Mutations in a nanobody designed against an HTH lysR-type domain-containing protein

The target was an HTH lysR-type domain-containing protein from Pseudomonadota.

Target sequence: MLDNLRGMAVFASVVGHGSFSGSARELGITTSAVSQQIRSLENELGVVLLHRSTRKLSLTEAGESFYESAKMWSARLSKVESKLINCVMS

Starting nanobody, numbered sequentially: QVQLQESGGGLVQPGGSLRLSCAASGDISRILITGWYRQAPGHQRELVAVKFGSGSPDYTESVKGRFTISRDNARKMVYLQMNSLKPEDTAVYYCNAFILLRRGRSDRVYPYWGQGTQVTVSS

Predicted structure:
Amino acid sequence: MLDNLRGMAVFASVVGHGSFSGSARELGITTSAVSQQIRSLENELGVVLLHRSTRKLSLTEAGESFYESAKMWSARLSKVESKLINCVMS
Amino acid sequence: QVQLQESGGGLVQPGGSLRLSCAASGDISRILITGWYRQAPGHQRELVAVKFGSGSPDYTESVKGRFTISRDNARKMVYLQMNSLKPEDTAVYYCNAFILLRRGRSDRVYPYWGQGTQVTVSS
């Protein structure tokens, strides 16, 4: 029902933790699953949100603004949708 | 400056239909995520329908099978077809979009909300 929001929640978790592995640990899924969900989101949107490198994870400009936009967006949602996004972002 | 403007709301009898439109204006590169939300008096704004890029739309359970979100990327239009309307669908309906704005080599994503359009379903 809200499966399209799951990719946003995973993305927000990765940004919050600064790593795929930290997000995977929080969400109780594999690091590979975290990466795949973010790639799927990027493909659906047609935009690259994260630079991937061997040294560290960093956001593109679109990724930074998308993260901030998701926070602004969630402030106007019902408790159910806000709880999902805020749980991941807090 | 980007603006979203809803239209198509009104008074309709139970069982009737309405088509809401949302026009996005301004210097827009691409609309990434689109959605319709509604707010009844004394209630928080709630999701009705959302569509990510080329993905399948998602709907809140109470409108599945009755409402359809769609969009026309060339015209920068988002639509909500509402069929089999019920009194509990009465609310102000807001369109929302995550919009990619391009400035030179910079791409940034911003959220926009429309001002809302009233839908009233009553005998």

All structures were computer-generated, and all binding effects were predicted from those modelled interfaces rather than measured.

In the first trial, the model indicated that S54->H and D58->S, both in CDR2, weakened the interface. Binder D58 had packed against target M1, L2 and N4 and hydrogen-bonded to N4, whereas the shorter serine made only a backbone contact, a hydrogen bond to M1. Position 54 grazed target E44 in both forms, so the reduced hold on the target's N-terminus was the more apparent cost. The starting nanobody remained the working design.

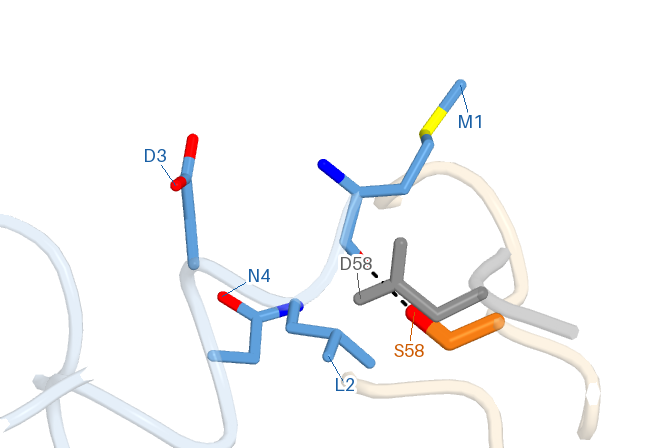
D58->S beside target M1, L2 and N4, with the old side chain in gray, the new one in orange and target residues in blue. In every panel, a dashed line is a polar contact in that particular model; the text follows the consensus of the predictions, so the two can differ.

With F52->V, G55->D, N96->V and P111->Q, binding was likely to be poorer. In CDR2, F52 had covered target N4 and a hydrophobic patch of L5, M8, L41 and L45, of which valine reached only N4. D55 gained contact with target E44 but brought two negative charges together. In CDR3, V96 lost the hydrogen bond to target W73, and Q111 no longer packed against target M72. Any of these could have contributed, and the set was discarded.

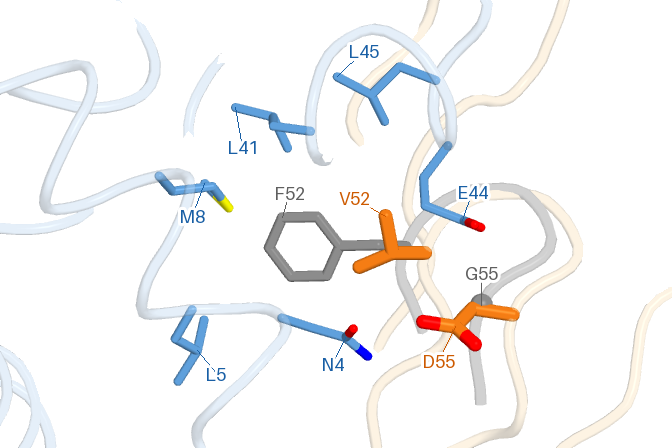
F52->V and G55->D near target L5, M8, L41, E44 and L45.

For the variant with Y59->Q, N96->S, F98->R and R108->L, predicted binding deteriorated sharply. No reliable complex emerged. Binder F98, in CDR3, had nestled among target M8, F66, S69, A70 and W73, a largely nonpolar site that would be expected to accommodate a charge poorly. That made arginine a plausible cause, although it was not tested alone.

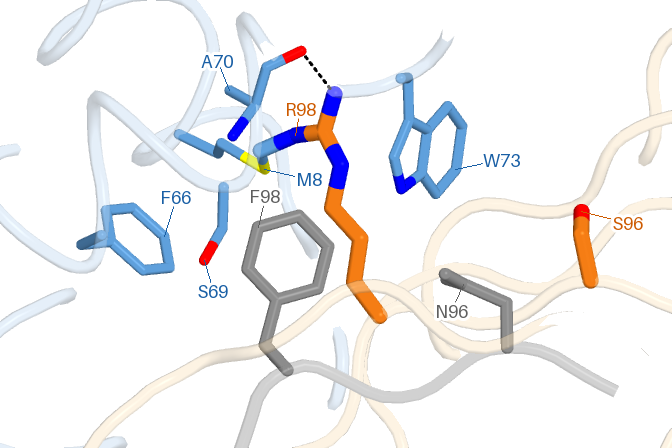
F98->R and N96->S near target M8, F66 and W73.

Modelling suggested that R30->S, D58->S, R103->V and D107->L together weakened the interface. Shortening R30 in CDR1 removed its hydrogen bond to the backbone of target G46, and S58 touched only target L2. Position 103 had no consistent contact in either form, while L107 preserved the main-chain bond to target A62. The loss probably arose at position 30, position 58 or both.

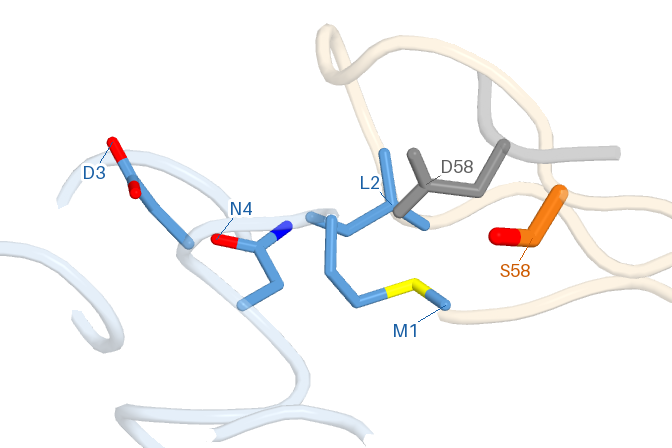
D58->S beside target M1, L2 and N4.

When D58->S was paired with D107->E, binding was likely to be comparable. Serine again gave up target N4 and contacted M1. In CDR3, however, E107 added a backbone hydrogen bond to target E61, and neighbouring binder R108 formed a salt bridge with the same glutamate. These gains may have offset the loss, but the working design stayed unchanged.

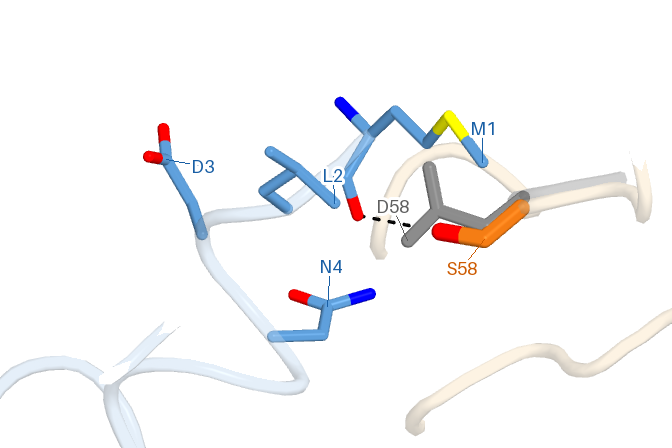
D58->S near target residues M1 to N4.

For the variant with G55->N, Y59->I, R108->K and Y110->F, binding probably improved. N55 packed against target E44, which glycine had only brushed, and its neutral amide avoided the repulsion expected of the earlier aspartate. Binder L32 also gained contact with target V47, although F52 lost target L45. K108 stayed on target S65, F110 still grazed target S69, and position 59 remained without a consistent contact. No mutation could be credited separately, and all four entered the working design.

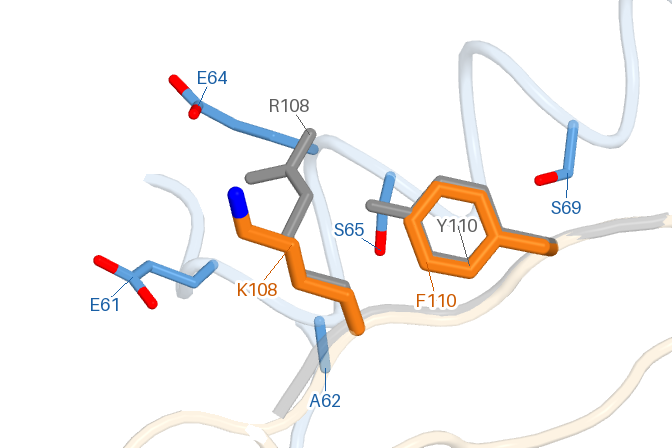
R108->K and Y110->F near target E61, S65 and S69.

According to the model, L100->F in CDR3 greatly weakened the interface. Leucine had rested against target V47, and with phenylalanine the nanobody could not be placed with confidence. Since both residues are hydrophobic, the size or shape of the ring was the likelier problem. Leucine was retained.

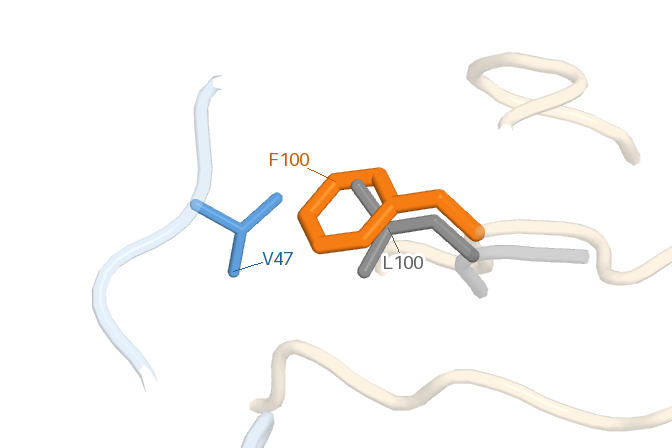
L100->F beside target V47.

With N96->W in CDR3, binding was likely to be better. Asparagine had hydrogen-bonded to target W73, whereas tryptophan packed against it, presumably offering a broader nonpolar surface to the indole ring. The framework adjusted as well. Binder Y37 moved from target W73 to R76, binder R45 gained a bond to the backbone of target R76, and binder Q44 lost one to target K79. The mutation joined the working design.

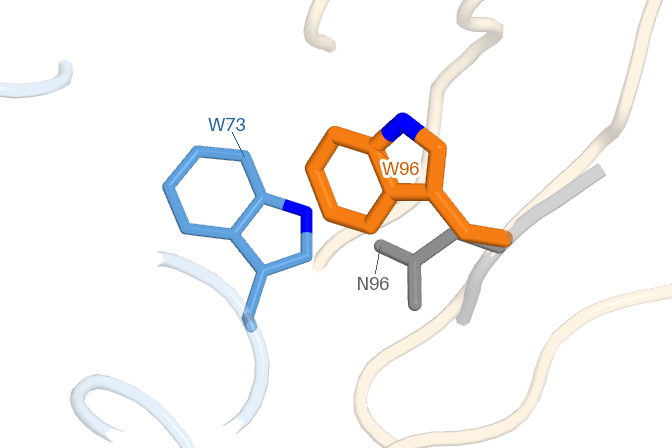
N96->W beside target W73.

For the variant with L32->T, S54->Y, L100->Q and V109->P, predicted binding fell steeply. The model found no dependable arrangement of the two proteins. Binder V109 had packed against target F66 and hydrogen-bonded through its backbone to target S65 and S69, a role ill suited to proline, which lacks an amide hydrogen. Two leucines near target V47 also became polar, and a bulky ring was introduced near target E44. These effects could not be separated.

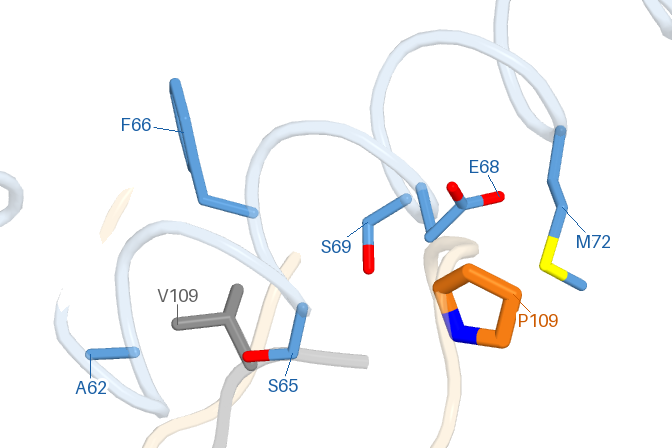
V109->P, laid onto the earlier design's pose, near target S65, F66 and S69.

The model indicated that F98->W substantially weakened the interface. Tryptophan touched the same target residues as phenylalanine, namely M8, F66, S69, A70 and W73. Elsewhere, binder N55 lost a backbone bond to target E44 and V109 gained contact with target S65. These shifts did not explain so large a decline, although the bigger ring may have fitted the site poorly. F98 was kept.

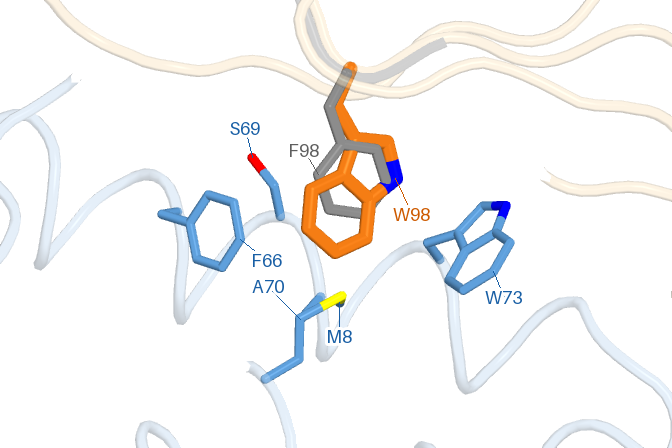
F98->W among target M8, F66, S69, A70 and W73.

With S56->K, D58->K, F98->L and F110->M, binding was likely to be much poorer. Both lysines lost the hydrogen bonds to target N4, with K58 lying instead against target L5 and C87. L98 reached only target S69, apparently too small to span the site that phenylalanine had filled, and M110 made little difference to the contacts. Binder I33 and Y37 also lost target L45 and R76, respectively. None of the four was adopted.

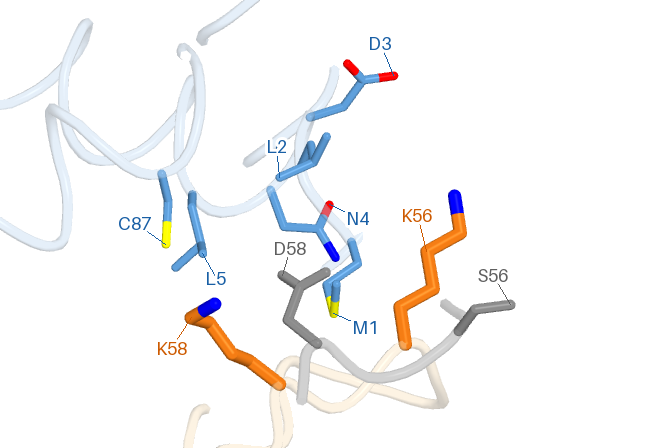
D58->K and S56->K near target M1, N4, L5 and C87.

For the variant with G53->R and K108->R, binding probably improved. R53 in CDR2 kept glycine's backbone bond to target E44, packed against that residue and added hydrogen bonds to the backbone of target N43 and E44. Arginine's long, positive side chain is well suited to reaching such carbonyl oxygens. R108, restored to its starting identity, kept target E61 but lost S65. The contacts pointed to R53, though it was not isolated, and both mutations were carried forward.

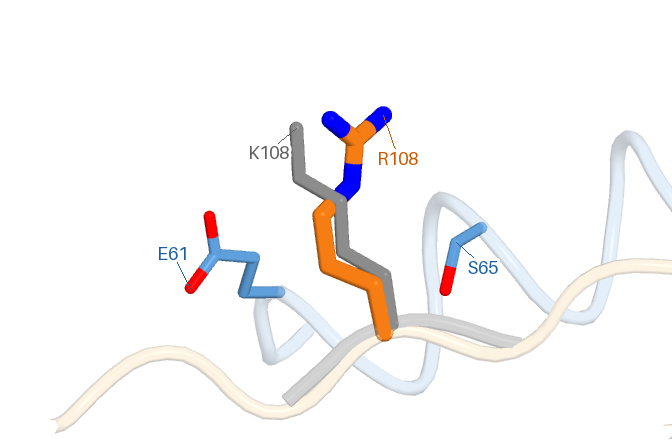
K108->R near target E61 and S65.

Modelling suggested that R30->N, F52->T, R53->K and V109->G severely weakened the interface. The resulting complex was too uncertain to interpret. All four original residues had engaged the target, R30 and R53 through bonds to its backbone between N43 and G46, F52 on the hydrophobic patch, and V109 against F66. Altering so many anchors at once plausibly left too little to orient the nanobody.

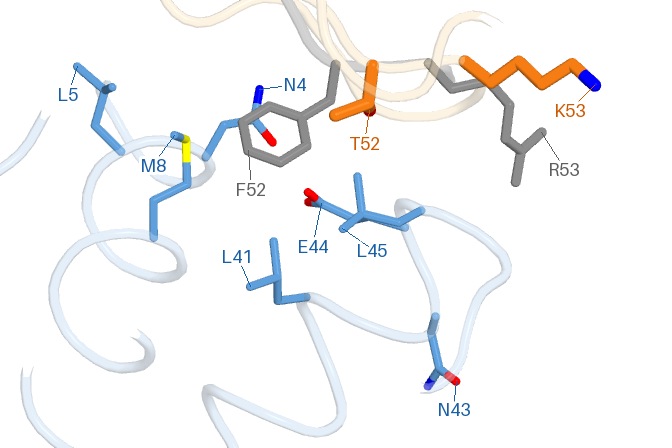
F52->T and R53->K near target L5, M8, N43, E44 and L45.

When S54->H was made alone, binding was likely to be comparable. Histidine kept the backbone bond to target E44 and exchanged serine's side-chain hydrogen bond for packing. Binder R53 gained contact with target L45 but lost its bonds to the backbone of target N43 and E44. The changes appeared to balance, and serine stayed in the working design.

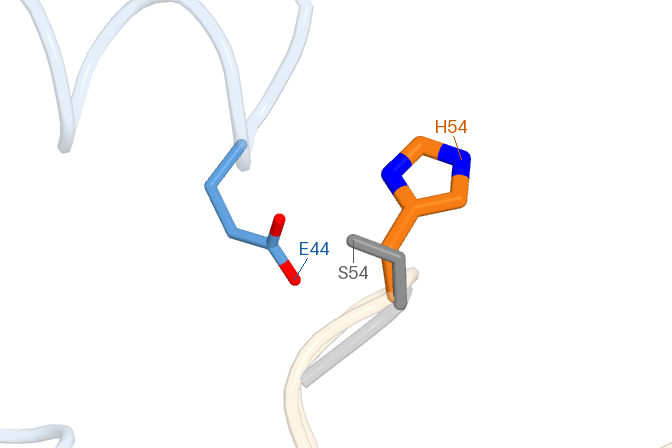
S54->H beside target E44.

For the variant with P57->T and P111->Q, predicted binding deteriorated markedly. T57 lost only a faint contact with target N4, while Q111 again left target M72 for W73. Binder F52 lost target M8 and binder L47 lost target W73, against gains at binder I33 and S56. The contacts explained the size of the decline only in part, and removing two prolines may also have loosened CDR2 and CDR3.

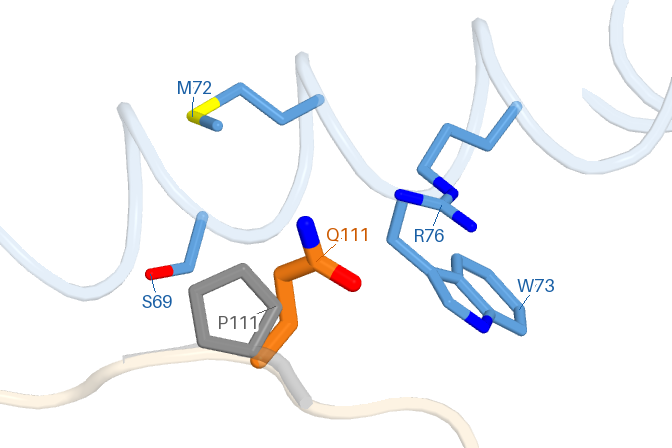
P111->Q near target S69, M72 and W73.

According to the model, V50->F and F52->W in CDR2 greatly weakened the interface. F50 packed against target L5, while W52 lost that residue and gained target L41. Further along the loop, binder N55 and D58 each lost a hydrogen bond to target N4, and N55 stopped packing against target E44. Two larger side chains may have crowded the patch and displaced these polar contacts. The pair was discarded.

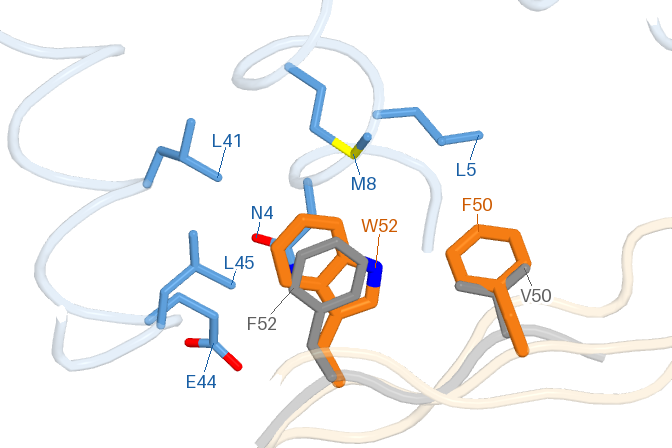
F52->W and V50->F near target N4, L5, M8, L41 and L45.

The best design overall was that of the twelfth trial, which carried G53->R, G55->N, Y59->I, N96->W and Y110->F relative to the start. Its predicted binding was far better than that of the starting nanobody, and its interface was modelled with confidence.

Final sequence: QVQLQESGGGLVQPGGSLRLSCAASGDISRILITGWYRQAPGHQRELVAVKFRSNSPDITESVKGRFTISRDNARKMVYLQMNSLKPEDTAVYYCWAFILLRRGRSDRVFPYWGQGTQVTVSS

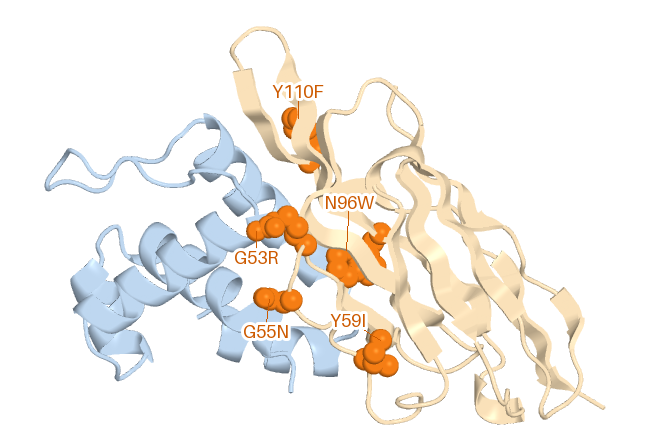
The final complex, with the target in pale blue, the binder in pale orange and side chains differing from the start as orange spheres.

Taken together, the predictions favored nonpolar side chains matched in size to the target's hydrophobic surfaces. These were binder F98 among target M8, F66 and W73, F52 over target L5, M8 and L45, W96 against target W73, and leucines at 32 and 100 near target V47. Around them, the favored design used R30 and R53 to bond to the target backbone from N43 to G46, a neutral N55 beside target E44, and S56 and D58 at target N4. CDR3 residues 106 to 111 ran along the target helix from E61 to M72, with V109 providing backbone bonds and P111 packing. Histidine was tolerated at binder position 54.

The predictions most clearly disfavored larger rings at binder positions 98 and 100. With less certainty, because the mutations came in groups, they also argued against shrinking or charging F98, changing the size of F52, shortening R30, placing an acid at 55 or lysines at 56 and 58, and replacing V109 or P111.